# Reviewing a minibinder against a bacterial DUF985 protein

The binder covered a patch of strands and loops on a bacterial DUF985 domain-containing protein. The patch combined proline and phenylalanine rings with glutamates and accessible backbone groups. The 74-residue minibinder faced it mainly with a four-stranded sheet and a helix.

Target sequence: MTGAGESEAARLIADLALAPHPEGGWYRETWRADAADGARPSGTAILFLLEEGQRSHWHRVDATEIWLWHAGSPLRLSVAGGDGGEDDAGEEVREVRLGGDLLAGEIPQYVIAPHRWQAAAADRGWALVSCVVSPGFRFEGFELAPPGWSPDGA

Starting binder: DLDLKNLEVLKEKTFEVPEPNGKTWYFVILAVYDKKEKAYYVIQLVIDENGEIKKIKVYKIKSKKSYLGYLSEF

Co-folded model of the target and the binder:
Amino acid sequence: MTGAGESEAARLIADLALAPHPEGGWYRETWRADAADGARPSGTAILFLLEEGQRSHWHRVDATEIWLWHAGSPLRLSVAGGDGGEDDAGEEVREVRLGGDLLAGEIPQYVIAPHRWQAAAADRGWALVSCVVSPGFRFEGFELAPPGWSPDGA
Amino acid sequence: DLDLKNLEVLKEKTFEVPEPNGKTWYFVILAVYDKKEKAYYVIQLVIDENGEIKKIKVYKIKSKKSYLGYLSEF
């Protein structure tokens, strides 16, 4: 692989001024909607990059999250649960391939309902996405799963 | 509840998480071993710009292999 891909990811991390995220990978918040004092913004957006072999570890947020693929390799996105209920157990993990090759069945955008466990893996090379959260992201509403945990008990 | 005198901190990782108003919050992950229970824990803290804890989560870790894998990813 991997030397050219690593050089590309490192350059993007520097050029986009990305910083480590607690879930794994590299991010920068690029937009936060204006809001009155004490009100939650209507939305936030980040750029998010995973280097080859990195993961966004299992996490959930208290708001809708939209993943939008931009560049690099396709990204394997895993989501637990059904069609948007608040149950966070008992549902099987769904995987989608987030990417730009639409004719091969990759999808460029995926919406995750609030409180759903989600994870991602850059198993084919680095990937750059945006993540939009509505209402706006806050770390008080962010839960990072402990090591070794998965929603399907594996 | 964990008894602090029995805890050995094995690793600490702190993420500075900038807020748009120029304030910095912190997400802190502590990997700890309870010497009395002989059990591993992960403690996660969200700390605001004033040093106030806004959120704390404590997870008991069942597998040493999972725990060591997690530490290597810090």
């Amino acid at each position: 692989m991997t030397g050219a891909g690593e050089s590309e990811a490192a350059r993007l991390i520097a050029d986009l001024a990305l910083a480590p995220h607690p879930e794994g990978g590299w991010y920068r918040e690029t937009w936060r909607a204006d809001a009155a004092d004490g009100a939650r913004p209507s939305g936030t957006a980040i750029l998010f990059l995973l280097e080859e072999g990195q993961r966004s570890h299992w996490h959930r947020v208290d708001a809708t999250e939209i993943w939008l693929w931009h560049a690099g390799s396709p990204l394997r996105l895993s989501v637990a649960g059904g069609d948007g209920g608040e149950d966070d157990a008992g549902e099987e993990v769904r995987e989608v391939r987030l990417g730009g090759d639409l004719l091969a069945g990759e999808i460029p955008q995926y919406v995750i309902a609030p409180h759903r466990w989600q994870a991602a893996a850059a198993d084919r090379g680095w990937a750059l996405v945006s993540c939009v959260v509505s209402p706006g992201f806050r770390f008080e509403g962010f839960e990072l799963a402990p090591p070794g945990w998965s929603p399907d008990g594996a | 509840d964990l008894d602090l005198k029995n805890l050995e901190v094995l690793k600490e990782k702190t993420f500075e998480v900038p807020e748009p108003n120029g304030k910095t919050w912190y997400f802190v992950i502590l990997a700890v071993y309870d010497k009395k229970e002989k059990a591993y824990y992960v403690i996660q803290l969200v700390i605001d710009e004033n040093g106030e804890i806004k959120k704390i989560k404590v997870y008991k870790i069942k597998s040493k292999k999972s725990y060591l894998g997690y530490l290597s990813e810090f």

All structures and binding effects here were computed by a prediction model, not measured in a laboratory. Each variant was built on and compared with the reference, the best design up to that point. Edited residues always belong to the binder.

## Leucine in place of Lys57

With leucine at this fourth-strand position, predicted affinity decreased. Both side chains lay against the target's Glu143, but leucine could not complement its negative charge, a likely reason for the loss.

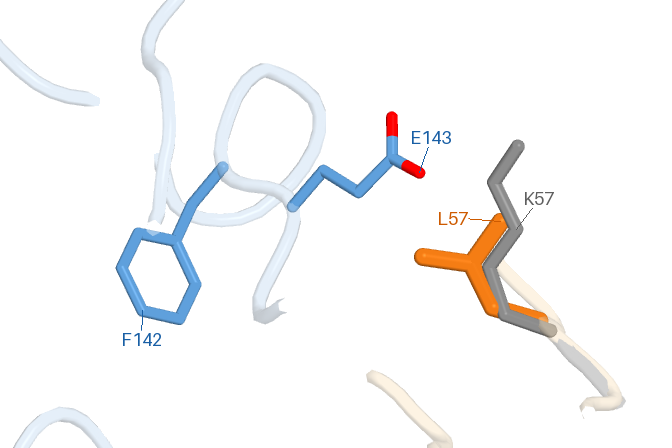
Leucine in place of Lys57 near Phe142 and Glu143, with the old side chain gray, the new one orange and target residues blue. The close-ups each come from a single predicted structure, whose polar contacts are dashed; the text counts only contacts that most of the models share.

## Leucine in place of Phe15, proline in place of Ile61

These edits, in the first strand and a loop, were predicted to be very harmful. Phe15 had covered the target's Pro20, His21 and Pro22, while Ile61 had met its Pro147. No reliable binding arrangement emerged, and either edit could have been responsible.

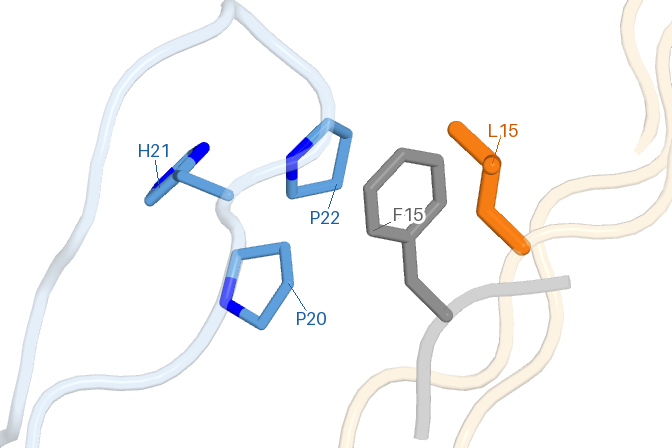
Leucine in place of Phe15, beside target Pro20, His21 and Pro22.

## Valine in place of Gln44

Valine at this third-strand position was expected to reduce affinity sharply. Glutamine had hydrogen-bonded to the backbone of target Leu144, which valine's short, nonpolar side chain cannot do. Losing that bond may explain why the model could no longer place the binder confidently.

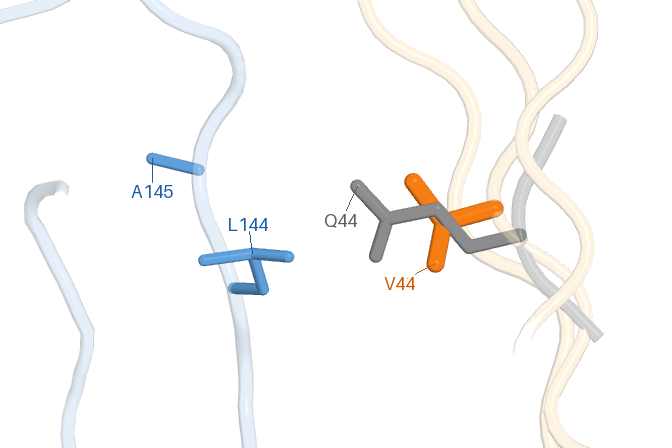
Valine in place of Gln44, near target Leu144 and Ala145.

## Alanine in place of Glu19, histidine in place of Gln44

The pair came out ahead in the prediction and became the reference. Histidine kept the backbone hydrogen bond to target Leu144 and added packing against that residue, although the binder's Pro20 lost contact with target Arg32. Position 19, in the first strand, had no consistent contact before or after. Histidine was thus the likelier contributor, though it was not tested alone.

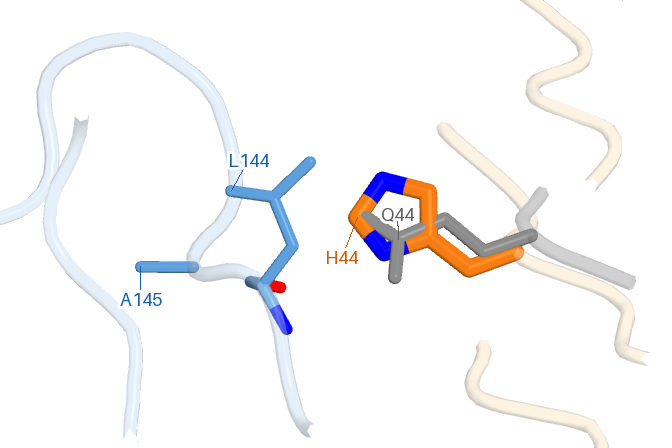
Histidine in place of Gln44, near target Leu144 and Ala145.

## Lysine in place of Phe15, tryptophan in place of Lys55

The modelled interface deteriorated severely, leaving no trustworthy placement. The edits removed both the aromatic cover over target Pro20 to Pro22 and the fourth-strand lysine that hydrogen-bonded to the backbone of target Glu140 and Phe142. Their effects could not be separated.

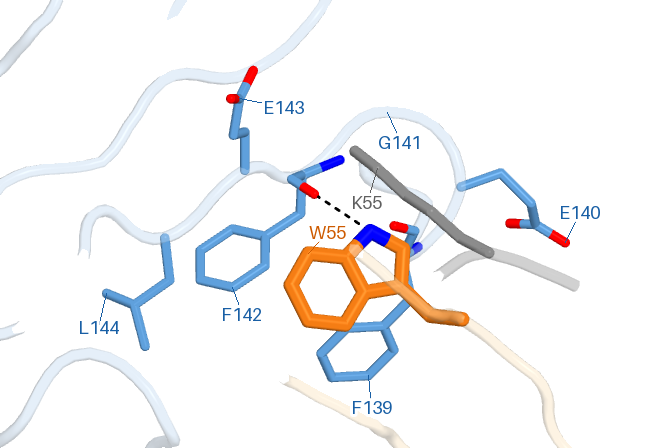
Tryptophan in place of Lys55, beside target Phe139 through Leu144.

## Glutamate in place of Ser66, glutamine in place of Glu73

These helix edits left predicted affinity about level, and neither was kept. Serine had grazed target Pro147 and Gly148, whereas glutamate grazed only Pro147. Position 73 lost its faint contact with target His57. The binder's Val42 and Ile61 also slipped off Pro147 while its Val17 gained target Pro22, with no evident net cost.

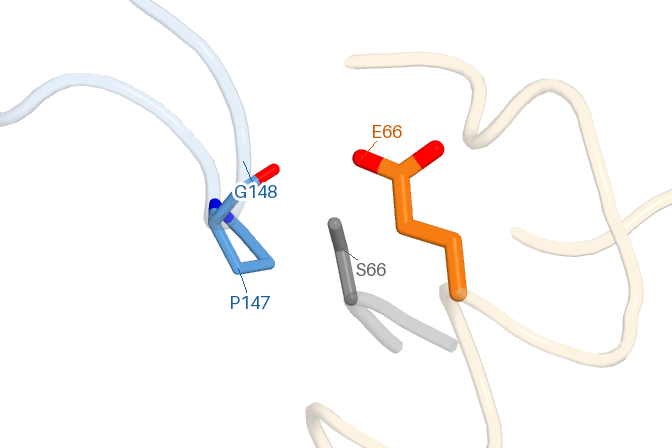
Glutamate in place of Ser66, near target Pro147 and Gly148.

## Glycine in place of Phe15

Predicted affinity fell steeply with glycine here, and no dependable complex was found. This single edit showed that position 15 mattered in its own right. Its ring probably supplied essential packing against target Pro20, His21 and Pro22, though glycine may also have loosened the strand.

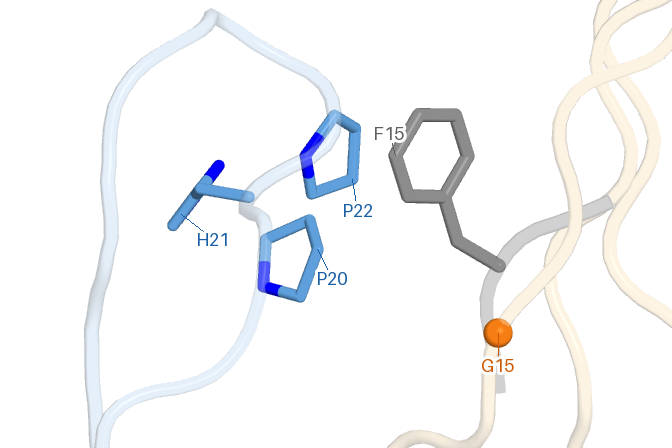
Glycine in place of Phe15, beside target Pro20, His21 and Pro22.

## Glutamine in place of Glu73

On its own, this edit was predicted to be harmless, and the reference stood. The marginal contact with target His57 disappeared again, suggesting that it contributed little.

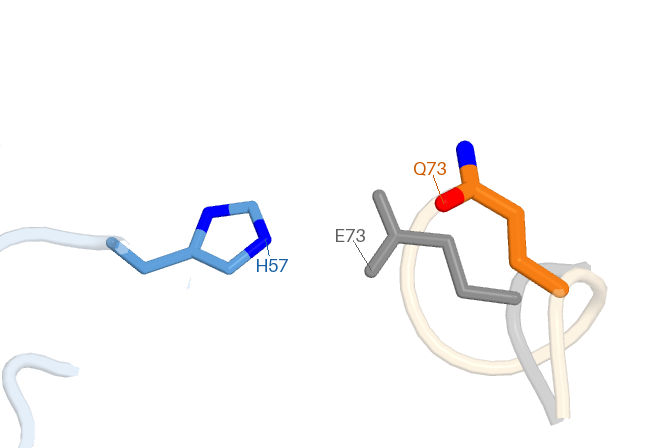
Glutamine in place of Glu73, near target His57.

## Arginine in place of both Trp25 and Lys55

The double arginine variant came out behind in the prediction. In the second strand, Arg25 replaced tryptophan's packing on target Glu140 with a salt bridge, while Arg55 preserved lysine's backbone hydrogen bonds. However, the binder's Lys57 lost a salt bridge to target Glu143. The new charge pair apparently did not repay the losses, though neither edit was isolated.

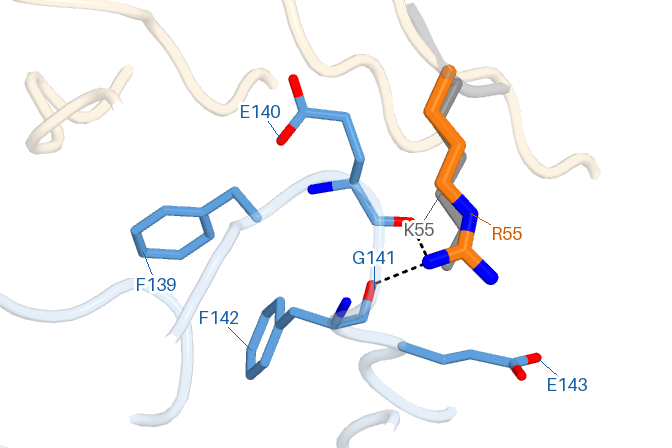
Arginine in place of Lys55, beside target Phe139 through Glu143.

## Glutamate in place of Pro18

This first-strand edit made little difference to predicted affinity and was not retained. Proline had only brushed target Tyr27 and Phe139. Glutamate hydrogen-bonded through its backbone to Tyr27 and also bonded to the backbone of target Glu29. Its charge sat close to the like charge of Glu29, perhaps cancelling the benefit.

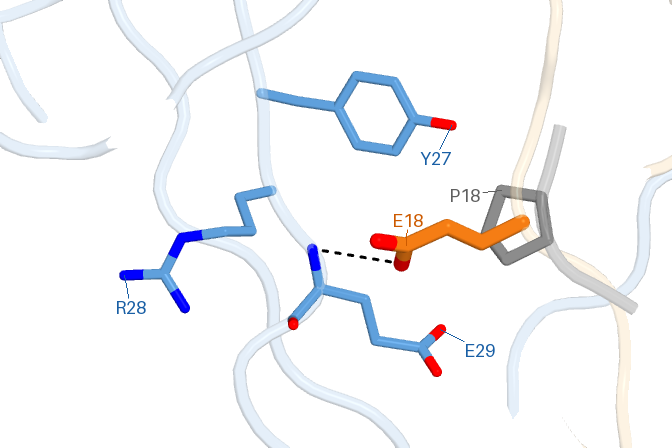
Glutamate in place of Pro18, near target Tyr27, Arg28 and Glu29.

## Serine in place of His44, leucine in place of Tyr59

Together these were expected to reduce affinity greatly. His44 and the fourth-strand Tyr59 had both hydrogen-bonded to the backbone of target Leu144, with tyrosine also bonding to Glu143 and resting on Pro146. Serine hardly reached Leu144, and leucine instead met target Ala145 and Trp149. The binder shifted, and its Lys55 lost its bonds to the target backbone, suggesting that these polar contacts had jointly held it in position.

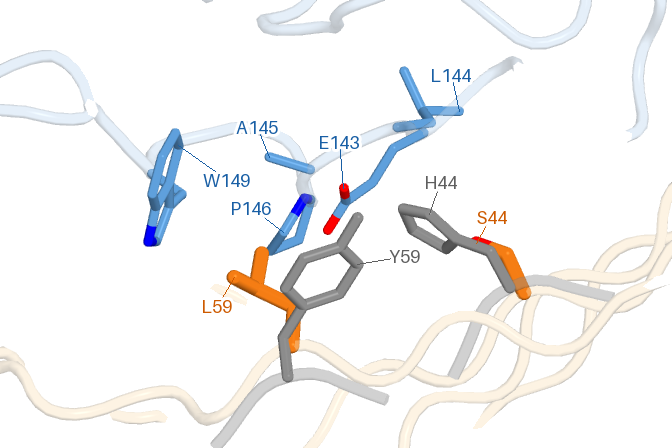
Serine in place of His44 and leucine in place of Tyr59, with the old binder overlaid on the new pose near target Glu143 through Pro146 and Trp149.

## Alanine in place of Lys54

The modelled interface held steady with alanine here, so the reference remained. Unlike neighboring Lys55, this fourth-strand position only skimmed target Glu140 with either side chain.

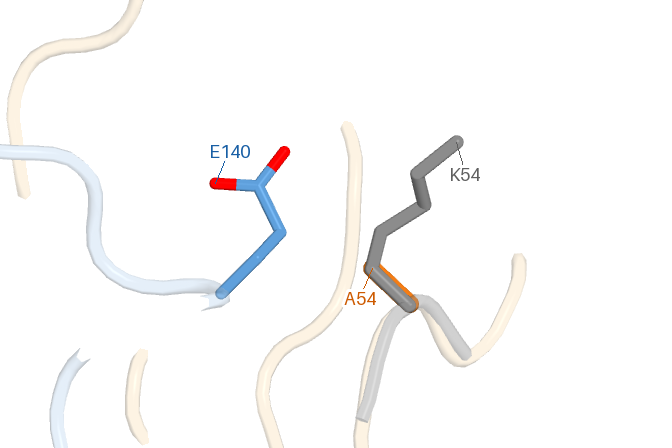
Alanine in place of Lys54, near target Glu140.

## Glycine in place of Asp1, leucine in place of Val46

Predicted affinity increased, and both edits were carried forward. In the third strand, leucine kept valine's contact with target Phe139 and extended to Glu140. The binder's Val17 also gained target Pro22, but that had happened in neutral variants too. The terminal residue made no lasting contact in either form, so leucine's longer reach was the more plausible cause, though unproven.

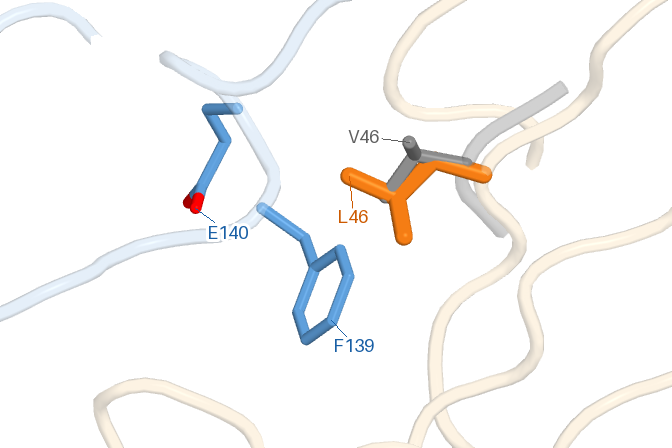
Leucine in place of Val46, beside target Phe139 and Glu140.

## Valine in place of Glu16

This first-strand edit was neutral in the prediction and was left out. Both side chains made only glancing contact with target Tyr27, so the charge appeared to matter little.

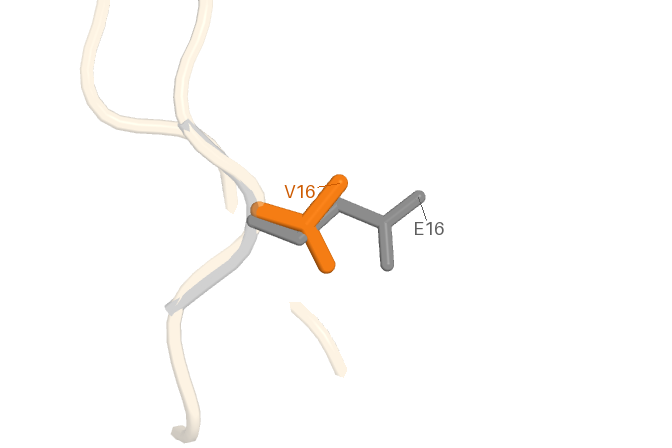
Valine in place of Glu16, with no target residue close enough to be drawn.

## Tyrosine in place of Ile29, glutamine in place of Leu46

The variant fell far behind in the prediction. In the second strand, isoleucine had scarcely touched target Leu144; tyrosine hydrogen-bonded to its backbone and lay along Ala145 to Pro147. Glutamine gave up leucine's packing on target Phe139 and Glu140, merely grazing Phe142. The binder moved, pulling its Phe15 off target Pro20 to Pro22 and onto Pro147. Added bulk, lost nonpolar packing or both may have displaced it.

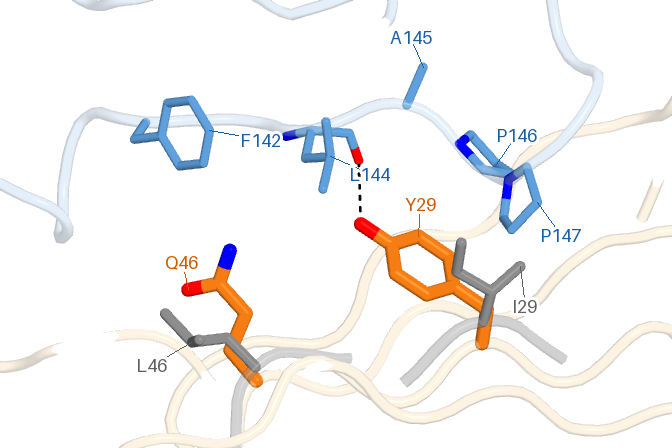
Tyrosine in place of Ile29 and glutamine in place of Leu46, with the old binder overlaid on the new pose near target Phe142 and Leu144 through Pro147.

## Asparagine in place of Pro18

Asparagine was predicted to be harmless but brought no gain, and proline stayed. Packing on target Tyr27, present in this reference, gave way to packing on Glu29, apparently an even trade.

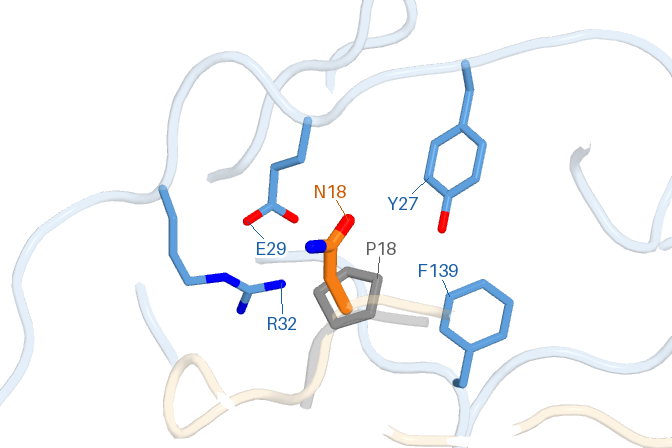
Asparagine in place of Pro18, near target Tyr27, Glu29, Arg32 and Phe139.

## Isoleucine in place of Ser66

The modelled interface improved with isoleucine in the helix, making this the reference. Serine's slight touch on target Pro147 and Gly148 became full packing. A larger nonpolar side chain probably suited the proline ring and exposed glycine, whereas glutamate had brought no gain in the earlier paired edit.

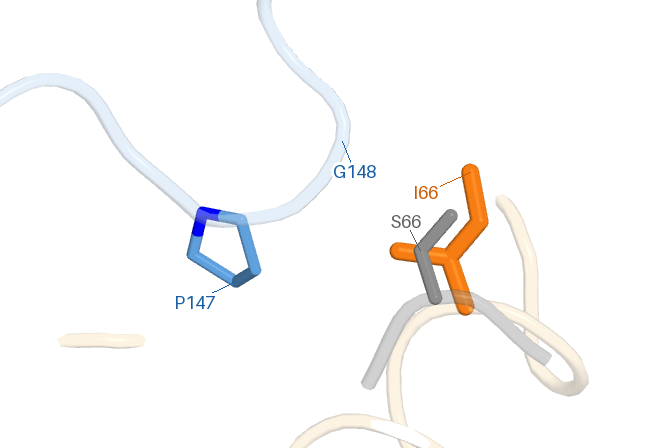
Isoleucine in place of Ser66, beside target Pro147 and Gly148.

## What the predictions favored for this target

The best design carried Gly1, Ala19, His44, Leu46 and Ile66. It came out far ahead of the starting binder in the prediction, with a confidently modelled interface.

Final binder: GLDLKNLEVLKEKTFEVPAPNGKTWYFVILAVYDKKEKAYYVIHLLIDENGEIKKIKVYKIKSKKIYLGYLSEF

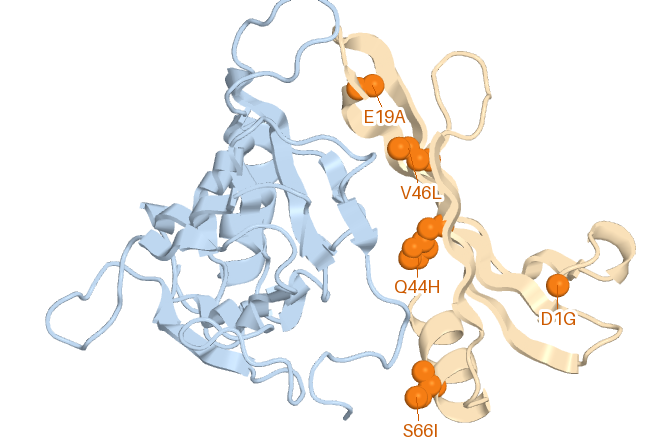
The final complex, with the target pale blue, the binder pale orange and side chains that differ from the start as orange spheres.

The predictions favored nonpolar cover over the target's rings. On the binder, that meant phenylalanine at 15 over target Pro20 to Pro22, leucine at 46 against Phe139, and isoleucine at 66 joining Val42, Ile61 and Tyr70 around Pro147. Binder residues Val17, Trp25 and Phe27 completed the packing, though none was edited alone.

They also favored polar side chains long enough to reach the target's backbone: His44 and Tyr59 for Leu144, and Lys55 for Glu140 and Phe142. Lysine was preferred to leucine at 57, beside target Glu143. Binder positions 16, 18, 54 and 73 tolerated the edits tried without benefit.

The edits to avoid were those that removed the ring at 15, shortened the side chain at 44, or made new contacts at the cost of shifting the binder away from these anchors.